# Designing a minibinder for chromophore lyase CpcT/CpeT

The target is the chromophore lyase CpcT/CpeT from Oscillatoriophycideae.

Target sequence: MKNNRLRTGVAIAFLWMATSTSHAVAELVMIEQQVKEVVSHLVGVMDTSAQARANPDSPDVRMTTCTVKLDSVDAGLNPPTSVFLYQEQALSQRLNSPYRQRFLRIAVSENGQSVESRGFKPQNPKTLIGLCNQSDGERVIPSNNLGKAVCSLFLKPVGENYIGQTPENGCPTNYRGAVSITNTIILHKEGMDTLDRGFDAAGNLVWGAKDLPYQFRWVEPQ

Starting binder: MLTDEDIKYVKELYKKSGLDDESLDEMLNVIKGDEDHFKKLIDRAKKKGDEKLIKFFKNFVFF

Co-folded model of the target and the binder:
């Protein structure tokens, strides 16, 4: 009787530990798959032309995003499964003069609970205009052009979508009278809704829309 | 397309909106990127009131 109880107890403990370890590995693989899904929601060409047609006061802008590679990688600074993207936004009538350019690093967040999109302001932005029109082999950028990190979004799946948000209290800034930036995005099958807002030190909205996001929709099939 | 008087009108209105002078050049570059569209917005602001153009200045996101 003692031997049966001991063997039964040991077998249950081993099975429980083995299943707990398998769940931790499955969770990591799931979040790494979510990185790939977030990348697939970002890469391509979207615009706000439908929104601008419905509301003439809304801007008609194009957002173009592609994968890039760094010419060297500091392993201490980059998570092993990170993906780098280059993104540019321009008026739909003037695609060769983008008003916003970013690198995005898409990776598992440091706490392991979400996907992080870390934005960087390129060091030499003029050299990058039209980079997404180049072949994959030509989309290699100097690591020193990655530039200054400016803000991170943390994304989680919600149904078939991803919702991304800046940290609580936003990202610090000093731009157009704002000291803090917030951003909320929804990645969905038709495109991206994004709401960027800047707040002063008193918490007043100084730029960005109160409630109407930019409504980007896919221009070309993925 | 946009006259010097149109540009002066935009500069004055931008300051009235309470936005800093450092972002004015960026806004002018946006406006010059689509002069036909912005000419219509400026003409509407002069004739029917500037609230929509001020709202555009505040809502346009460069970040």
């Amino acid at each position: 009787m003692k031997n049966n109880r001991l063997r039964t107890g040991v077998a249950i403990a081993f099975l429980w530990m083995a299943t707990s370890t398998s769940h931790a590995v499955a969770e990591l693989v799931m979040i790494e798959q979510q990185v790939k899904e977030v990348v697939s929601h970002l890469v391509g060409v979207m615009d706000t032309s439908a929104q601008a047609r419905a509301n003439p006061d809304s801007p008609d802008v194009r957002m173009t995003t592609c994968t890039v590679k760094l010419d060297s990688v500091d392993a201490g600074l980059n998570p092993p499964t990170s993906v780098f993207l280059y993104q540019e936004q321009a008026l739909s009538q003037r695609l060769n003069s983008p008003y916003r350019q970013r690198f995005l690093r898409i990776a598992v967040s440091e706490n392991g609970q979400s996907v992080e999109s870390r934005g960087f302001k390129p060091q030499n932005p003029k050299t990058l205009i039209g980079l997404c029109n180049q072949s994959d082999g030509e989309r290699v950028i100097p690591s020193n052009n990655l530039g200054k990190a400016v803000c991170s979004l943390f994304l989680k799946p919600v149904g078939e979508n991803y919702i991304g948000q800046t940290p609580e209290n936003g990202c610090p800034t000093n731009y157009r009278g704002a000291v803090s930036i917030t951003n909320t995005i929804i990645l969905h099958k038709e495109g991206m809704d994004t709401l960027d807002r800047g707040f002063d030190a008193a918490g007043n909205l100084v730029w960005g829309a109160k409630d109407l996001p930019y409504q980007f929709r896919w221009v070309e099939p993925q | 397309m946009l006259t010097d008087e149109d540009i002066k009108y935009v500069k004055e209105l931008y300051k009235k909106s309470g936005l800093d002078d450092e972002s004015l050049d960026e806004m002018l570059n946006v406006i010059k990127g689509d002069e036909d569209h912005f000419k219509k917005l400026i003409d509407r602001a002069k004739k029917k009131g500037d609230e929509k153009l001020i709202k555009f200045f505040k809502n346009f996101v460069f970040f």

Every structure and binding outcome here is a computer prediction, not a laboratory measurement.

## The target's Pro56 and Ala209 loops, and binder helix 2

Trial 1. His37, in binder helix 3, only grazes the target's Pro56. Does the mutation H37G weaken predicted binding?

Prediction: Yes, binding is weaker, and the binder can no longer be placed reliably. Glycine removes the side chain and tends to loosen helices, either of which could be responsible. The starting binder remains the template, the best design so far, on which each trial builds.

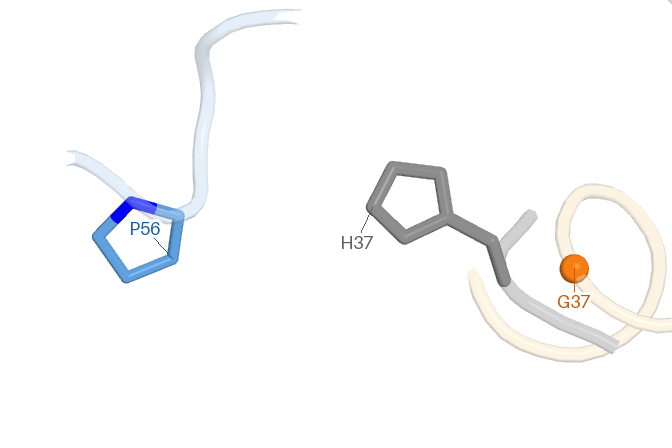
H37G beside target Pro56, with the old side chain in gray, the new one in orange and target residues in blue. Here and below, any dashes link polar atoms that lie close in one sampled model; the description keeps to bonds found in a majority of the models.

Trial 2. Asn59, in binder helix 4, rests against the target's Ala209. If the template acquires N59E, which way does modelled binding move?

Prediction: Upward, most likely. Glu59 lies against both Gly208 and Ala209 of the target, and binder Val61 picks up target Trp207. The negative charge may suit a loop that also carries the target's Lys210, although no salt bridge appears. N59E joins the template.

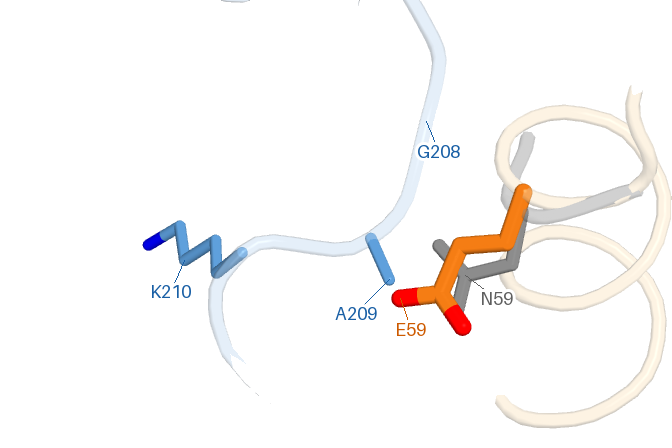
N59E with target Gly208, Ala209 and Lys210.

Trial 3. Glu22, in binder helix 2, has no lasting contact with the target. Would E22D be an upgrade for predicted binding?

Prediction: No, more of a wash. Asp22 also stays clear of the target, so shortening this acid probably matters little. Binder Asp20 and Ser23 gain contacts with target Arg176, to no evident benefit. The template keeps Glu22.

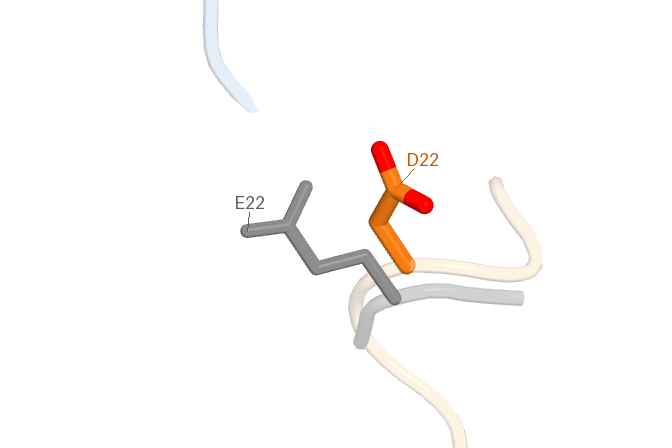
E22D, with no target residue near enough to draw.

Trial 4. Asp34, in a binder loop, leans on the target's Gln93. Is D34N expected to make a weaker binder?

Prediction: Not weaker, just equivalent. The pose shifts, leaving Asn34 brushing target Pro56. Binder Asn29 gains contacts with target Gln93 and Arg94, while binder Arg44 loses its salt bridge to target Asp57. Such gains and losses may cancel, and the template is unchanged.

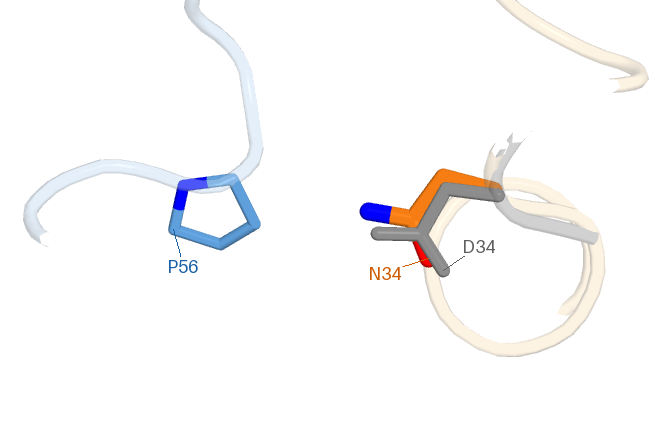
D34N near target Pro56, with the old binder laid onto the new pose.

## Around the target's Arg176 and Trp207

Trial 5. Ser23, in binder helix 2, sits against the target's Arg176. Where would S23Q take predicted binding?

Prediction: Steeply downward, most likely, and the template keeps serine. No reliable pose emerges, so contacts cannot show why. One possibility is that the longer glutamine crowds the space around target Arg176.

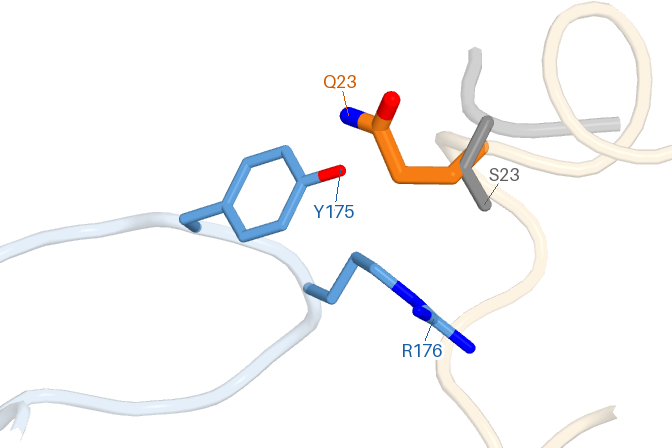
S23Q with target Tyr175 and Arg176.

Trial 6. Binder Glu59 lies against the target's Gly208 and Ala209. Suppose E59H is swapped in. Is that a predicted upgrade?

Prediction: No, a large downgrade, with no dependable bound arrangement. A mostly neutral ring may fit this loop less well than either the flexible acid or the original small asparagine. Glu59 stays.

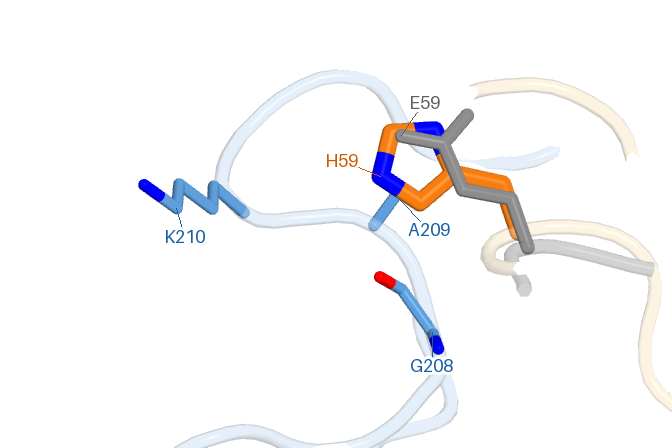
E59H with target Gly208, Ala209 and Lys210.

Trial 7. Val61, in the binder's C-terminal tail, touches target Asp196 and Trp207, and its backbone hydrogen-bonds to target Tyr214. Does V61W weaken modelled binding?

Prediction: Yes, it makes a weaker binder. Of those target partners, the new tryptophan keeps only Trp207, and binder Glu59 slips off target Gly208. The large ring is probably too bulky to sit where valine does. The mutation is dropped.

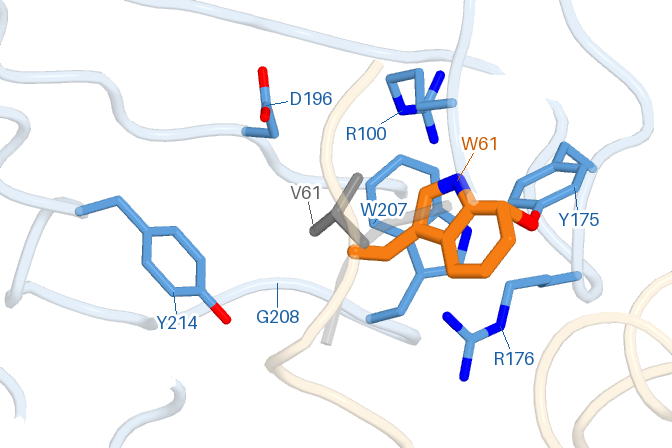
V61W among target residues including Asp196, Trp207, Gly208 and Tyr214.

Trial 8. Glu26, in binder helix 2, makes only light contact with the target's Tyr175. If the template takes on E26F, which way does computed binding go?

Prediction: Far downward, most likely. Phe26 finds no steady partner, binder Asp34 leaves target Gln93, and binder Arg44 loses its salt bridge to target Asp57. The position may need a polar group able to meet the tyrosine hydroxyl. Glu26 is retained.

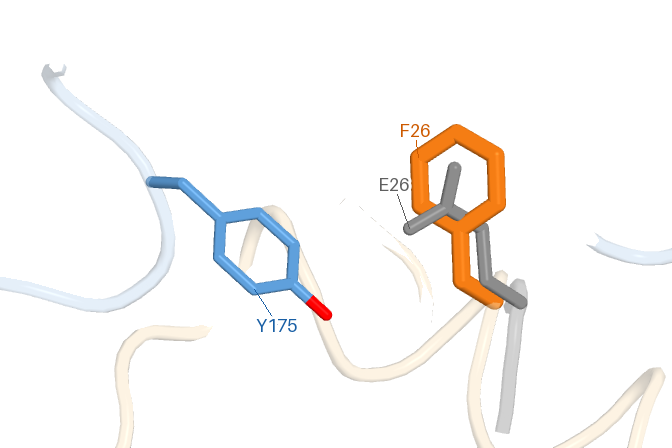
E26F beside target Tyr175.

Trial 9. Arg44, in binder helix 3, pairs with target Asp57, and the backbones of binder Phe57 (helix 4) and Phe60 (tail) hydrogen-bond to target Arg176. The Phe60 ring meets target Pro59 and Tyr99, while binder Phe62 meets target Tyr175. Would R44A, F57S, F60N and F62Y together upgrade predicted binding?

Prediction: No, they are a severe downgrade and leave no trustworthy pose. Removing a positive charge and two aromatic rings plausibly costs both charge pairing and hydrophobic packing, but no single mutation can be blamed. None is kept.

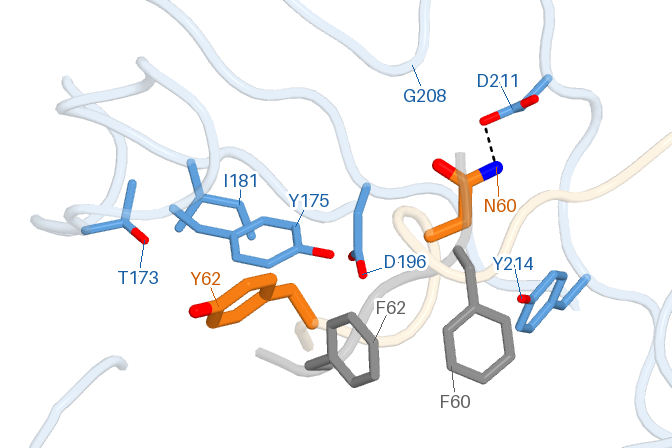
F62Y and F60N with target residues including Tyr175, Ile181, Asp196 and Tyr214.

## The target's Asp57 loop and the binder's helices and tail

Trial 10. His37, in binder helix 3, skims the target's Pro56, Asp57 and Ser58. Does H37F make the binder weaker in the model?

Prediction: Not weaker; much stronger, in fact. Phe37 settles against target Asp57, Ser58 and Pro59. Along the same helix, binder Leu41 reaches target Asp57, and binder Arg44 now touches target Pro56 and hydrogen-bonds to its backbone. The larger, nonpolar ring probably seats the helix on this loop in a way that neither histidine nor glycine can. H37F enters the template.

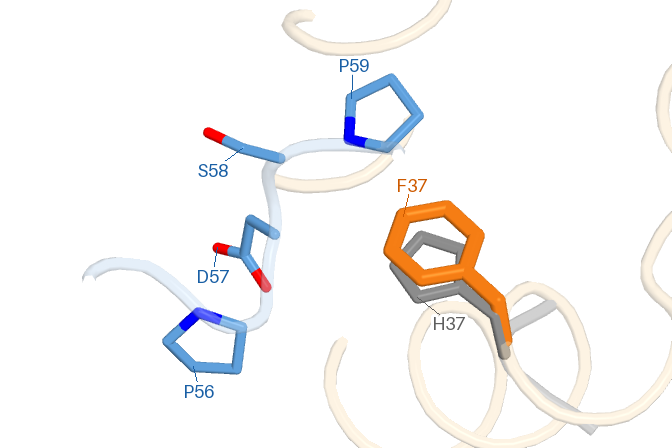
H37F with target Pro56, Asp57, Ser58 and Pro59.

Trial 11. Binder Glu22 still lacks a steady target partner. Which way does E22D move predicted binding in this template?

Prediction: Probably nowhere; it stays flat. Asp22 again forms no lasting contact and carries the same charge, which likely explains the indifference. The template stands.

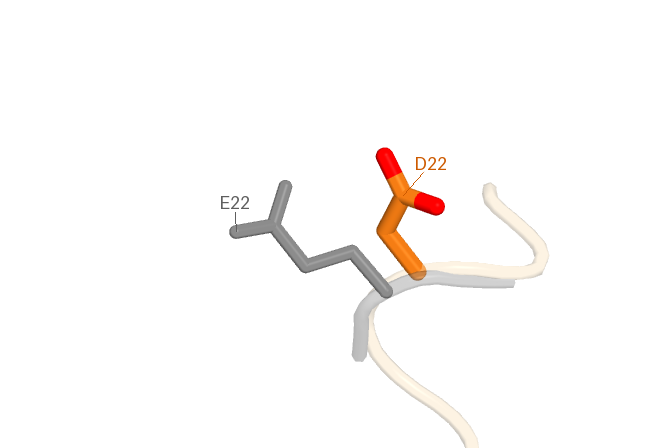
E22D, with no target residue within drawing distance.

Trial 12. Binder loop residue Asp20 touches target Arg176 and hydrogen-bonds to its backbone, while binder Glu22 remains free. Lys52, in binder helix 4, forms a salt bridge with target Asp57, and binder Val61 touches target Asp196 and Trp207. Suppose D20A, E22D, K52R and V61P arrive together. Is that a predicted upgrade?

Prediction: Yes, an upgrade. Ala20 still touches target Arg176, Asp22 stays free, and Arg52 adds packing to the salt bridge with target Asp57. Pro61 lies against target Tyr99 and Tyr214, and binder Phe60 trades its backbone bond to target Arg176 for contact with the target's own Val61 and Leu91. Proline may stiffen the tail in a useful shape, but the credit cannot be divided. All four mutations join the template.

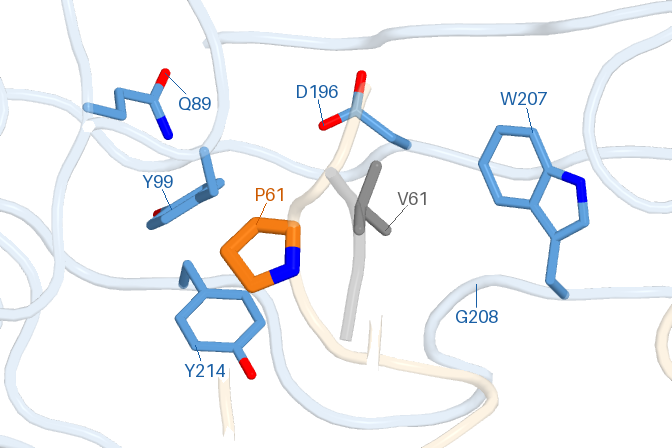
V61P among target residues including Tyr99, Asp196, Trp207 and Tyr214.

## The target's Leu91, Tyr99 and Arg102 strands

Trial 13. Glu5, in binder helix 1, has no steady target contact. In binder helix 2, Ser23 hydrogen-bonds to target Arg176, Val30 touches target Leu91, and Gly33 grazes target Leu91, Gln93 and Arg94. Do E5D, S23G, V30L and G33N weaken predicted binding?

Prediction: No, it is about equivalent. Asp5 stays free, and Gly23 gives up the hydrogen bond. Leu30 spans target Leu91 and Tyr99, and Asn33 meets target Arg94. Added packing may offset the lost bond. The template does not change.

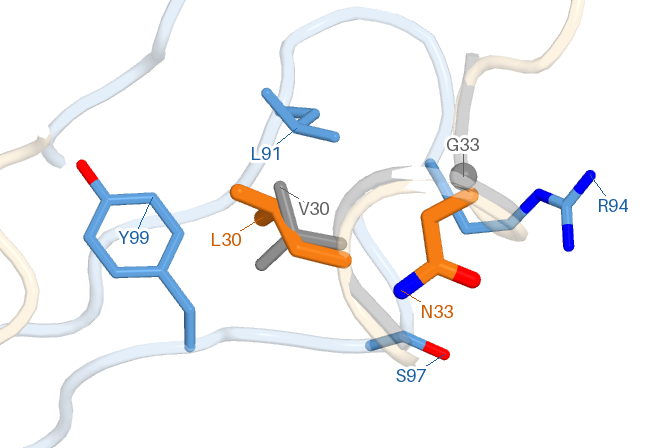
G33N and V30L with target Leu91, Arg94, Ser97 and Tyr99.

Trial 14. Binder Ser23 bonds to target Arg176, binder Phe37 covers the target's Asp57 loop, and binder Pro61 meets target Tyr99 and Tyr214. The binder's terminal Phe63 rests on target Ile181 and Trp207, its backbone bonding to target Arg100 and Arg102. Where do S23Y, F37H, P61W and F63E take modelled binding?

Prediction: Sharply downward, most likely. Tyr23 touches target Tyr175 and Arg176, Trp61 touches target Asp196 and Trp207, and Glu63 forms salt bridges with target Arg102 and Lys121. However, His37 covers less of its loop, and the Phe63 packing is gone. The new charge pairs apparently cannot make up for the losses. Earlier single mutations make binder His37 and Trp61 suspects, though this trial isolates neither. The set is dropped.

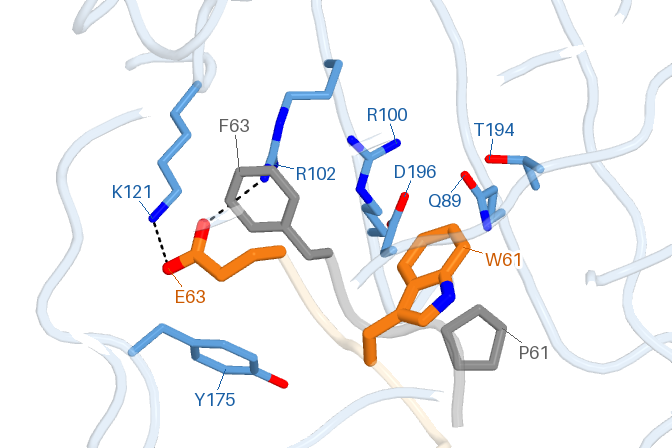
F63E and P61W with target residues including Arg100, Arg102, Lys121, Tyr175 and Asp196.

Trial 15. Val30, in binder helix 2, rests on the target's Leu91. Would V30M upgrade computed binding?

Prediction: No, more of a wash. Met30 reaches target Tyr99 as well as Leu91, but binder Phe60 moves off target Val61 and Leu91 to other partners. The longer side chain may simply redistribute packing over a shared patch. The template keeps valine.

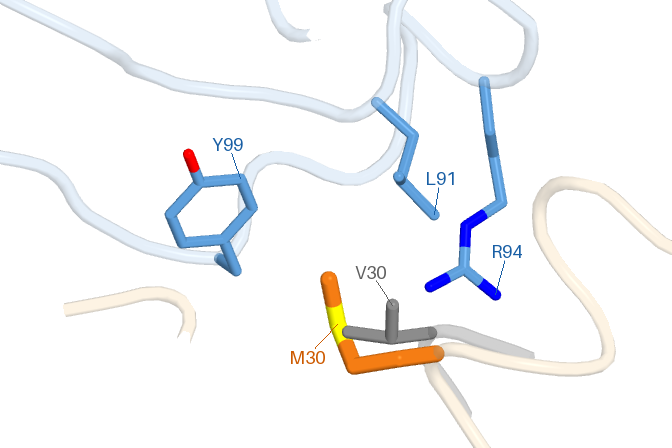
V30M with target Leu91, Arg94 and Tyr99.

Trial 16. Pro61, in the binder's tail, nestles against the target's Tyr99 and Tyr214. Is P61G expected to weaken binding?

Prediction: Yes, greatly. Gly61 only brushes target Tyr99, Asp196 and Tyr214, and binder Arg44 loses its hold on target Pro56. Glycine removes the ring's packing surface and frees the backbone, probably making the tail harder to hold in place. Proline stays.

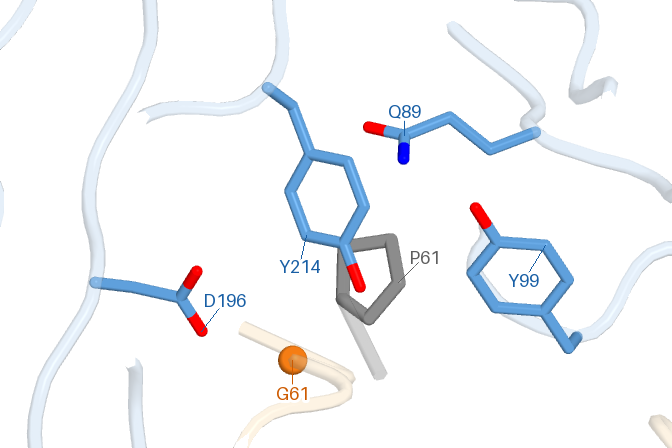
P61G with target Gln89, Tyr99, Asp196 and Tyr214.

Trial 17. Binder loop residue Leu19 leans on target Arg176. Lys32 and Gly33, in binder helix 2, both graze target Arg94, and binder Phe63 rests on target Ile181 and Trp207. If the template acquires L19D, K32Q, G33E and F63G, which way does predicted binding move?

Prediction: Far downward, most likely. Asp19 and Glu33 form salt bridges with target Arg176 and Arg94, respectively, while Gln32 has no steady partner and Gly63 makes only backbone hydrogen bonds. Lost hydrophobic packing at binder positions 19 and 63 is a plausible cause, though neither is tested alone. None of these mutations is kept.

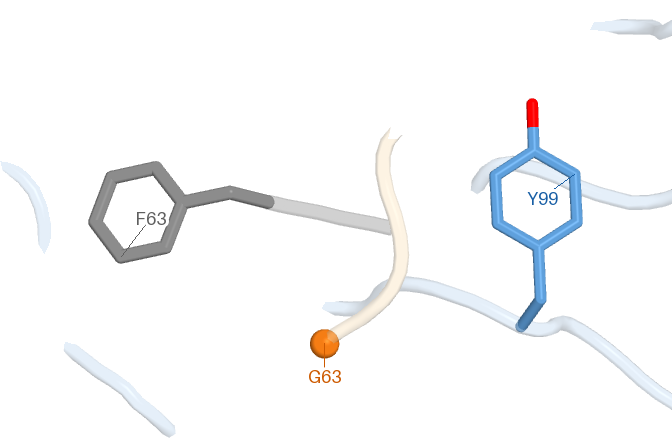
F63G near target Tyr99, with the old binder laid onto the new pose.

## The whole interface

The best design is the template from trial 12, carrying D20A, E22D, H37F, K52R, N59E and V61P. It is predicted to bind far better than the starting binder.

Final sequence: MLTDEDIKYVKELYKKSGLADDSLDEMLNVIKGDEDFFKKLIDRAKKKGDERLIKFFKEFPFF

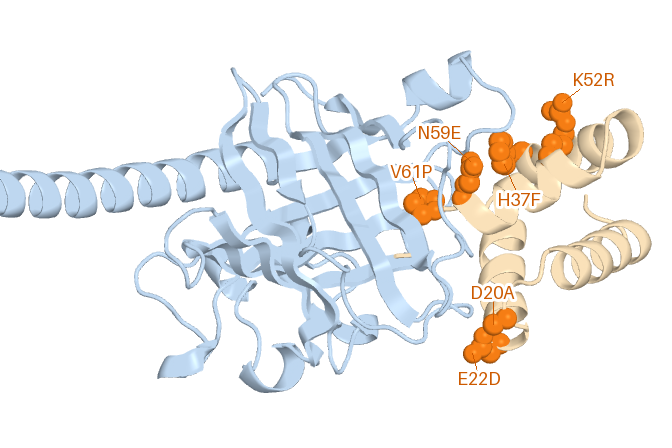
The final complex, with the target in pale blue, the binder in pale orange and side chains that differ from the start as orange spheres.

At the target's Pro56 to Pro59 loop, the predictions favor phenylalanine at binder position 37, the clearest single gain, accompanied by positive side chains at 44 and 52 that pair with target Asp57. Beside target Ala209, they favor glutamate at binder position 59 over asparagine and especially histidine.

In the binder's tail, the favored design has phenylalanines at 60, 62 and 63, which cover target residues including Leu91, Tyr99, Tyr175, Ile181 and Trp207, although their contributions are tested only in groups. Binder position 61 does best with a compact nonpolar residue, proline or valine. Near target Tyr175 and Arg176, the predictions prefer a small residue at binder position 23 and glutamate over phenylalanine at 26. Conservative mutations at binder positions 22, 30 and 34 make little predicted difference.

The predictions argue against glycine at binder position 37 or 61, tryptophan at 61 and glutamine at 23. They also disfavor sets of mutations that give up hydrophobic packing, even when new salt bridges form.